Mutating a minibinder against a Desulfuromonadales phosphatase domain protein

The target is a phosphotyrosine protein phosphatase I domain-containing protein from unclassified Desulfuromonadales. The site is mostly loop, formed by the start of the chain and two later stretches, one rich in charged residues and one in aromatics and glycines.

Target sequence: MKQRALFLCTDGSCLSPMAAALVNLDFGDRLQTFCAAVTLSSLDPHAAAVTAELGIDIARLAPAPLNHYEREPFDYVITLSDQATDRCPLYFGGVKRQPMSFSDPSLTKGSEEQILAAFRATRDILRQQLGDFFRQQLAQQ

Starting 63-residue minibinder: SREELEDELGMFQRALAFYQEQYSEYLQGKAPELSEKDVAFIIEMIAKFSADIAEVRRALAAQ

A model of the two together, with the target as the first chain:
């Protein structure tokens, strides 16, 4: 049975759908991934664009409000922003939440190319740091 | 299916046990980090997962 990992960000527009998709790409044989937001917003098209470069269609992901998941058990609950950590109960989904905050690339100002570069950098940092985390967690099992 | 219901039961039982353990530690004075809001949420989750377990057991008995 696959372990269940929930990723929570502030608005669901980029960080949690990107994190869920990247972890599913790298660990989908061992993890089932879910994404949620404190306050739902529309998916940022730059998040869709940079994940599409890896063959992922995150437009198919449907992030849910956090309270949608409060009656579901998880093995991991990862909060991807300080606001998400502050709003997530200490014990959610039957586990202690794990803060792992990342910068929000949607706040980047500049040309379209500069914005895309910020989203690519965030994608790569998410993949690296979440990859390191889950490699360590799954190796201890 | 029966297999799916048994998997759900196991997951709900694990979650309930976790919350019951945290509540027990709170009652023993061993959880100073928990706010009143945290404790209220734990109590709610004990009730919720207990009800979910009863529902799944009822569904299994109807198979």
């Amino acid at each position: 049975m696959k372990q269940r990992a929930l990723f929570l960000c502030t608005d669901g527009s980029c960080l949690s759908p990107m994190a869920a998709a990247l972890v599913n790409l790298d660990f989908g044989d061992r993890l089932q991934t879910f994404c949620a937001a404190v306050t739902l917003s529309s998916l940022d098209p730059h998040a869709a664009a940079v994940t599409a470069e890896l063959g992922i269609d995150i437009a198919r992901l449907a992030p849910a409000p956090l309270n949608h998941y409060e009656r579901e058990p998880f093995d991991y609950v990862i909060t991807l922003s300080d606001q998400a950590t502050d709003r997530c109960p200490l014990y959610f989904g039957g586990v202690k939440r794990q803060p792992m905050s990342f910068s929000d690339p949607s706040l980047t100002k500049g040309s379209e190319e500069q914005i895309l570069a910020a989203f690519r950098a965030t994608r790569d940092i998410l993949r690296q740091q979440l990859g390191d985390f889950f490699r360590q967690q799954l190796a201890q099992q | 299916s029966r297999e799916e219901l048994e998997d759900e039961l196991g997951m709900f039982q694990r979650a309930l046990a976790f919350y019951q353990e945290q509540y027990s530690e709170y009652l023993q004075g061993k959880a100073p980090e928990l706010s009143e809001k945290d404790v209220a949420f734990i109590i709610e989750m004990i009730a919720k997962f207990s009800a979910d377990i009863a529902e799944v057991r009822r569904a299994l008995a109807a198979q």

All structures and outcomes here are computed predictions, with no experimental measurements behind them. Each variant is built on the current lead, initially the starting design, and compared with it. Mutations are always in the binder.

1. What happens when D7->M, F18->A, D38->G and F41->Y are combined? On the target, D7 touches M1, F18 rests on Y91, G94 and V95, D38 grazes L90, and F41 covers P89 and F92. The variant is far inferior by the score, and no reliable complex is predicted. Removing the F18 ring is a plausible cause, but the four mutations cannot be separated.

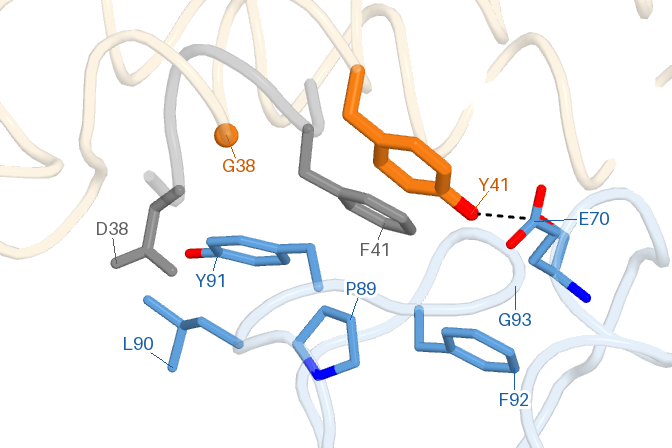
F41->Y and D38->G near target P89, L90 and F92, with old side chains gray, new ones orange and target residues blue. Here and below, any dashes link polar atoms that lie close in one sampled model; the description keeps to bonds found in a majority of the models.

2. How does F49->L fare, where the helix 2 phenylalanine lies against target R71? The calculation strongly disfavors it. L49 keeps no stable target contact, although binder E33 now touches target L90. A flat ring probably suits the arginine side chain in a way the shorter, branched leucine cannot.

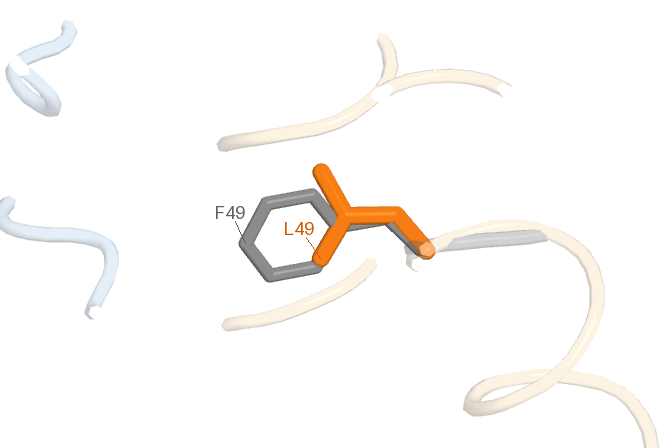
F49->L with the old binder laid onto the new pose, where no target residue is near enough to draw.

3. Binder E44, on helix 2, sits near the like charge of target E70; what does E44->F do? This variant is far inferior by the score and has no dependable binding mode. With no contacts to read, the cause is uncertain, though a bulky hydrophobic ring may fit this charged edge poorly.

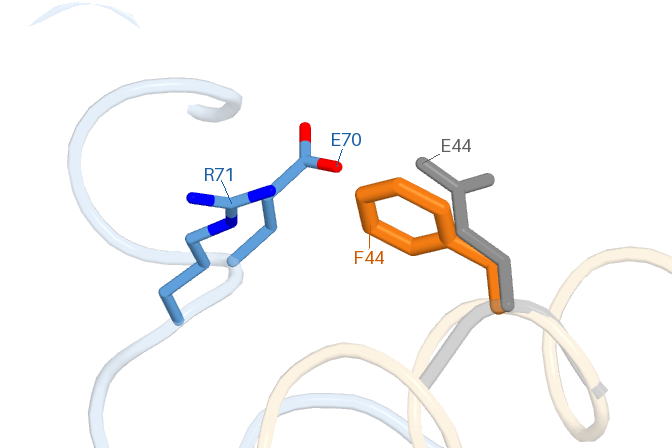
E44->F laid onto the earlier design's pose, beside target E70 and R71.

4. What follows from D7->W, M11->W, E33->D and K48->E? D7 and M11 touch target M1, M11 also meets target P73, E33 skims target L90 and Y91, and K48 lies on target R71. The set is heavily disfavored by the calculation, which cannot place the binder with confidence. Crowding by two tryptophans or a new acid near target E70 could each contribute.

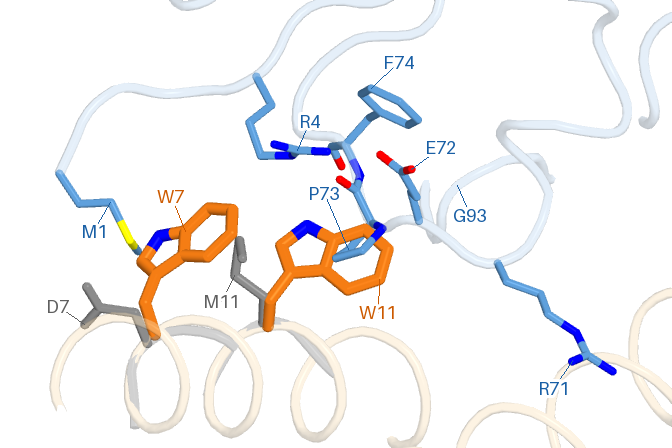
M11->W and D7->W laid onto the earlier design's pose, near target M1, R4 and P73.

5. What is the effect of Q22->N, which shortens a helix 1 amide resting on target Y91? The variant is superior by the score and becomes the current lead. N22 retains the packing and adds a hydrogen bond to Y91, while binder M11 gains contact with target R4 and binder F49 with target P73. The shorter side chain seems to put its amide at a better distance from the tyrosine.

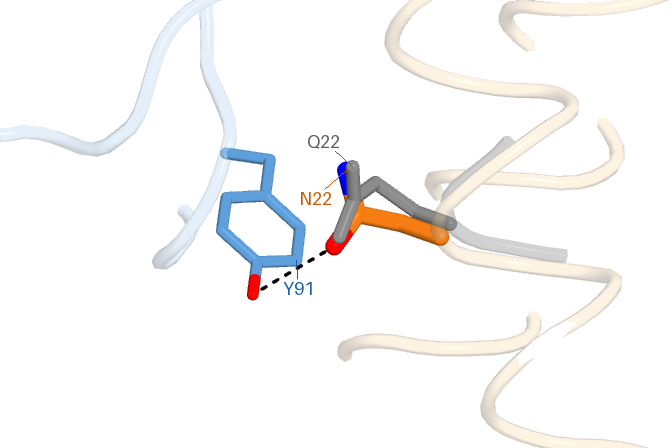
Q22->N beside target Y91.

6. How do F12->R, F41->W, E44->D and K48->G fare together? On the target, F12 touches P73, F41 covers P89 and F92, E44 is near E70, and K48 forms a salt bridge with E70 while lying on R71. The calculation favors this variant, and all four mutations join N22 in the current lead. R12 keeps the P73 contact and adds a salt bridge to target E72. W41 extends its packing to target E70 and hydrogen-bonds to the target Y91 backbone. D44 makes no lasting contact, and the G48 backbone hydrogen-bonds to target R71. These gains and reduced repulsion may outweigh the loss of the K48 salt bridge, binder Y19's bond to the target Y91 backbone and binder M45's contact with target E70. No single mutation can be credited.

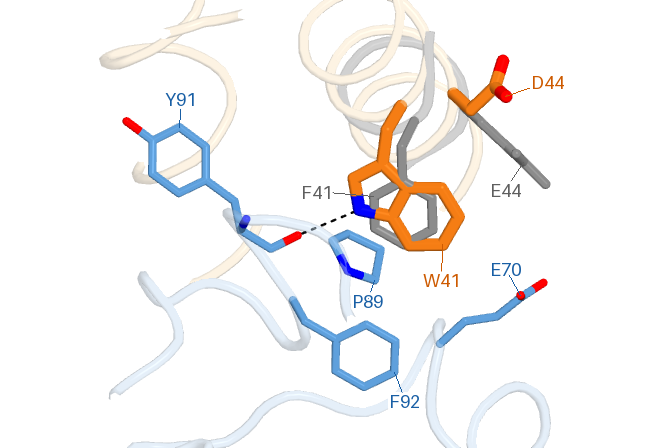
F41->W and E44->D near target E70, P89, Y91 and F92.

7. What comes of F18->Y, adding a hydroxyl to the helix 1 ring that covers target Y91, G94 and V95? By the score, it is far inferior. Y18 keeps G94 and V95 but loses Y91, as does binder I42. New contacts elsewhere, including a salt bridge from binder R14 to target D75, do not compensate. The hydroxyl may shift the ring and loosen the packing around Y91.

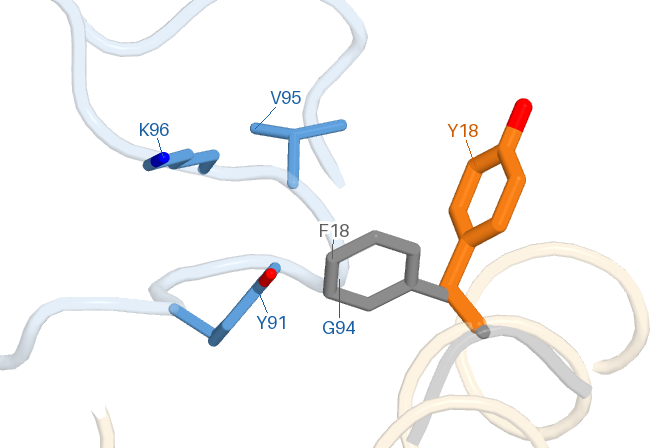
F18->Y beside target Y91, G94 and V95.

8. Binder Y19 packs against target Y91 and G94 and hydrogen-bonds to the backbone of target G93 and G94; how does Y19->F compare? The score is essentially unchanged, so the current lead keeps tyrosine. F19 preserves the packing without the hydrogen bonds, suggesting that the ring supplies most of this position's value.

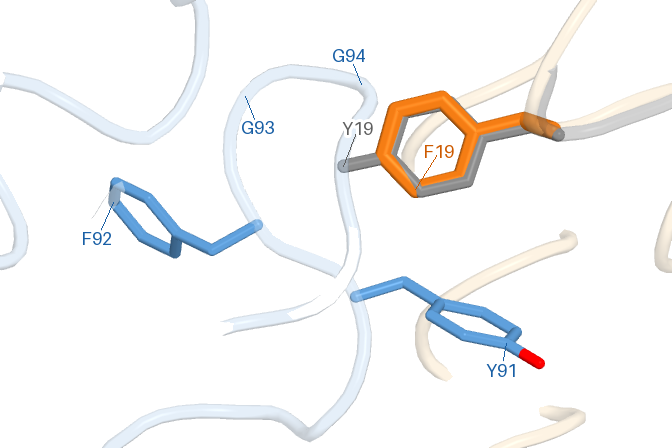
Y19->F beside target Y91, G93 and G94.

9. What does F49->Y do to a ring that now spans target R71, E72 and P73? The calculation rates it about equal, and F49 stays. Y49 packs on R71 and P73 and hydrogen-bonds to the E72 backbone. Binder Y19 regains its bond to the target Y91 backbone, while binder G48 loses its bond to R71. Unlike leucine, tyrosine retains the ring, which likely explains the tolerance.

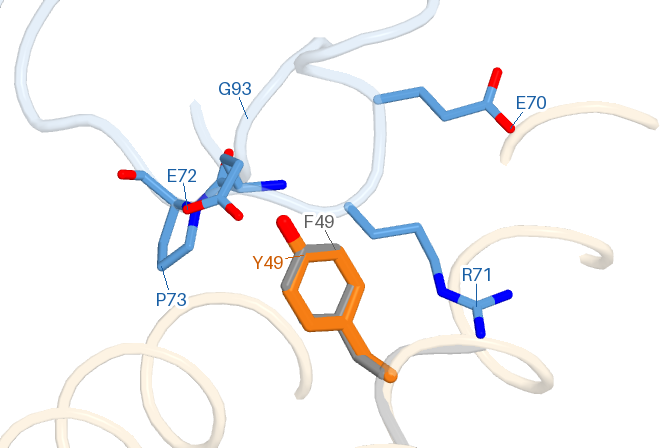
F49->Y beside target R71, E72 and P73.

10. What results from D7->W, Y19->Q, F49->Y and D52->Y? On the target, D7 touches M1, Y19 engages Y91, G93 and G94, F49 spans R71 to P73, and D52 forms a salt bridge with R71. The calculation strongly disfavors the combination. W7 still touches M1, but Q19 and Y49 only hydrogen-bond to the target backbone, at Y91 and G94 respectively, and Y52 has no stable partner. Binder N22, W41 and G48 all lose hydrogen bonds. Since F49->Y alone is neutral, the missing ring at 19 and acid at 52 are likelier causes.

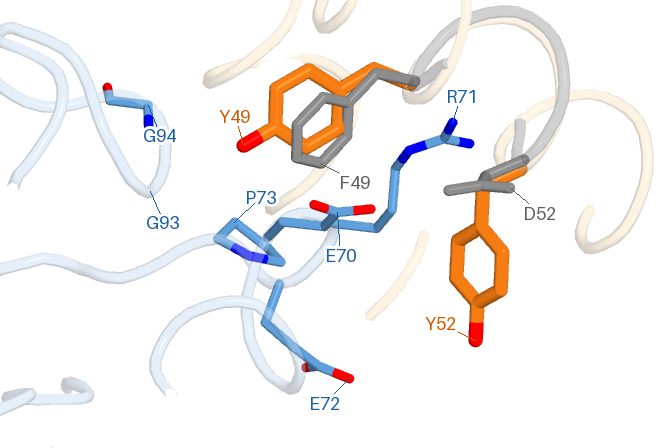
F49->Y and D52->Y near target R71, P73 and G94.

11. How does helix 2 respond to W41->G, I42->F, G48->A and F49->W? On the target, W41 covers E70, P89 and F92 and bonds to the Y91 backbone, I42 touches Y91, G48 bonds to R71, and F49 spans R71 to P73. The variant is far inferior by the score, with no trustworthy docked structure. Deleting the tryptophan's broad surface is a natural suspect, though the three enlarged side chains could also clash.

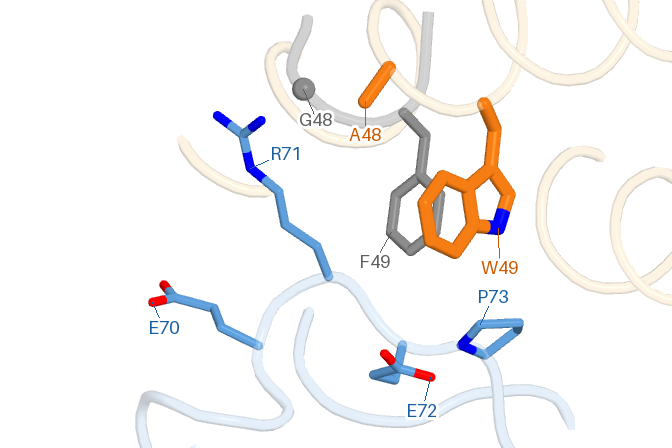
F49->W and G48->A near target R71, E72 and P73.

12. What is the outcome of A15->S, F18->R, N22->E and F49->I? On the target, A15 brushes P73, G93 and G94, F18 covers Y91, G94 and V95, N22 bonds to Y91, and F49 spans R71 to P73. This set is strongly disfavored by the calculation. S15 packs on P73, E22 keeps the Y91 bond, and R18 gains a salt bridge to target D75 and a bond to the target F74 backbone. Yet R18 and binder I42 lose Y91, and I49 only grazes R71. The new polar contacts apparently cannot replace two aromatic rings.

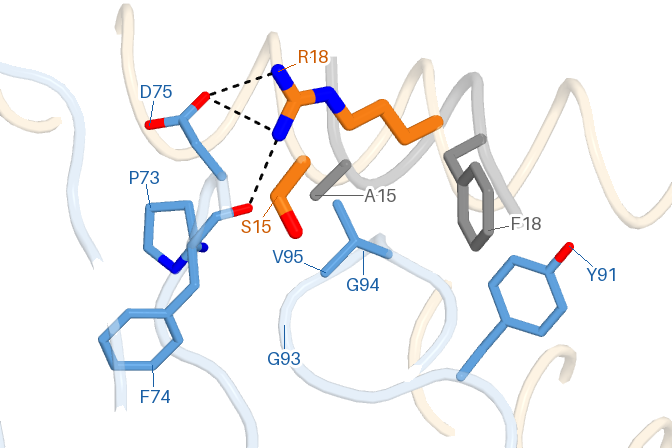
F18->R and A15->S near target P73, D75, G94 and V95.

13. Where do D7->E, R12->L, N22->Q and D38->S leave the design? On the target, D7 touches M1, R12 pairs with E72 and rests on P73, N22 bonds to Y91, and D38 skims L90. The score places the variant far below the current lead, and its binding mode is unresolved. Leucine cannot form the E72 salt bridge and Q22 reverses a favored mutation, so both may contribute.

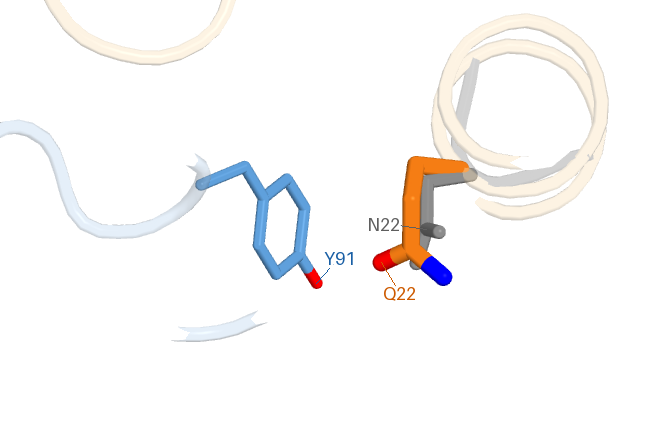
N22->Q laid onto the earlier design's pose, beside target Y91.

14. What happens with L34->V, in the binder loop that touches target Y91? The calculation finds little difference, and L34 is retained. V34 still meets Y91, while binder E33 gains contact with target L90 and a salt bridge to target K96. Either aliphatic side chain seems adequate here.

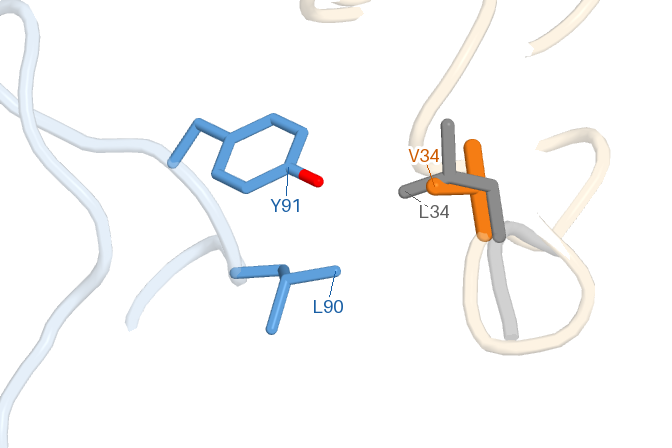
L34->V beside target L90 and Y91.

15. How does D52->Y fare alone, replacing the helix 2 acid paired with target R71? It is inferior by the score. Y52 finds no steady partner, and binder G48 loses its backbone bond to R71. The aspartate's charge probably holds the arginine in place.

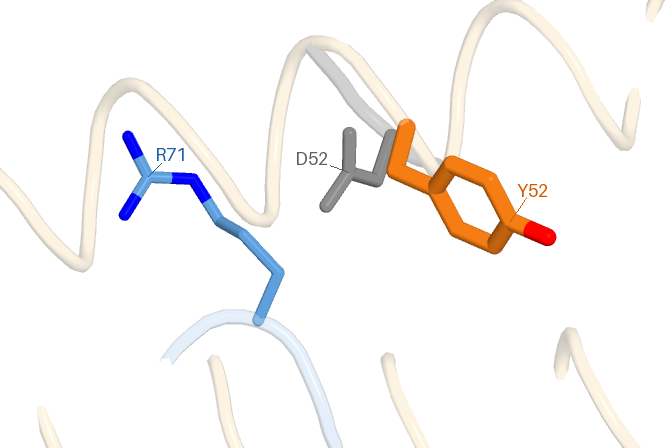
D52->Y near target R71.

16. What does F18->L do at the patch formed by target Y91, G94 and V95? The calculation disfavors it, though less than tyrosine. L18 reaches only G94, and binder I42 again loses Y91, despite added contacts that include binder R14's salt bridge to target D75. Phenylalanine's shape, beyond its hydrophobicity, appears to matter.

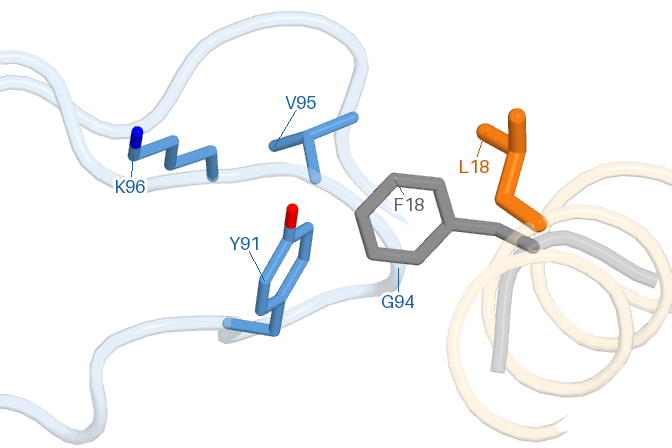
F18->L beside target Y91, G94 and V95.

17. What does D52->W do in place of the salt bridge to target R71? By the score, the variant is inferior. W52 makes no persistent contact, and binder G48's bond to R71 disappears. As with tyrosine, a ring seems a poor substitute for the charge.

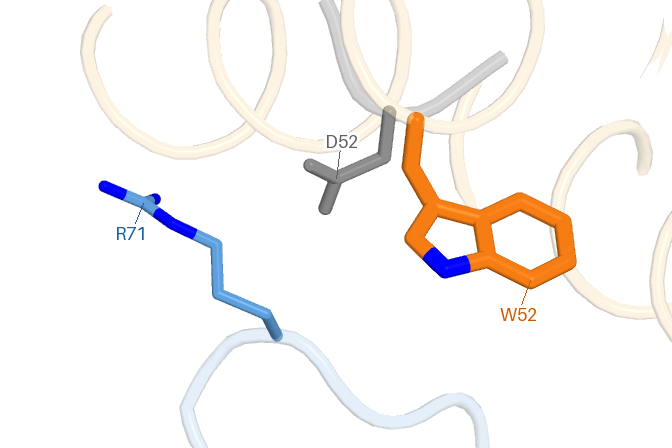
D52->W near target R71.

The best design is variant 6, carrying F12->R, Q22->N, F41->W, E44->D and K48->G. It is far superior to the start by the score, and its interface is predicted with confidence.

Final sequence: SREELEDELGMRQRALAFYQENYSEYLQGKAPELSEKDVAWIIDMIAGFSADIAEVRRALAAQ

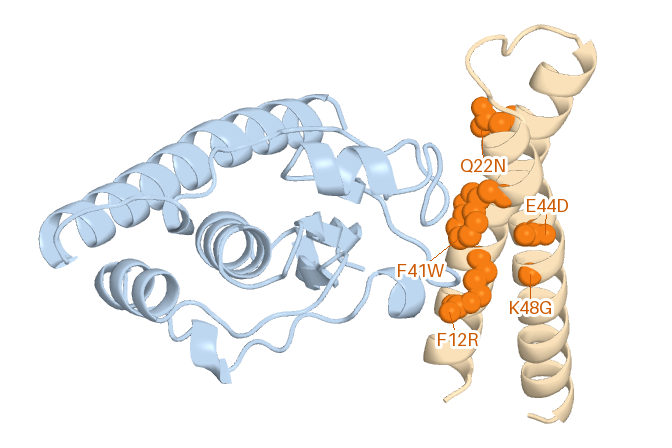
The final complex, with the target pale blue, the binder pale orange and side chains that differ from the start as orange spheres.

The predictions favor a binder that surrounds target Y91 and its loop. That means phenylalanine at binder position 18, phenylalanine or tyrosine at 19, a short amide at 22, and aliphatic packing from leucine or valine at 34 and isoleucine at 42. Along target R71 to P73, they favor phenylalanine or tyrosine at binder position 49 and aspartate at 52. Binder R12 paired with target E72, W41 over target P89 and F92, D44 and G48 are supported only as a group.

The calculations argue against tyrosine or leucine at binder position 18, leucine at 49, phenylalanine at 44 and aromatics at 52. Extra polar contacts at the margins are not predicted to make up for lost packing on target Y91.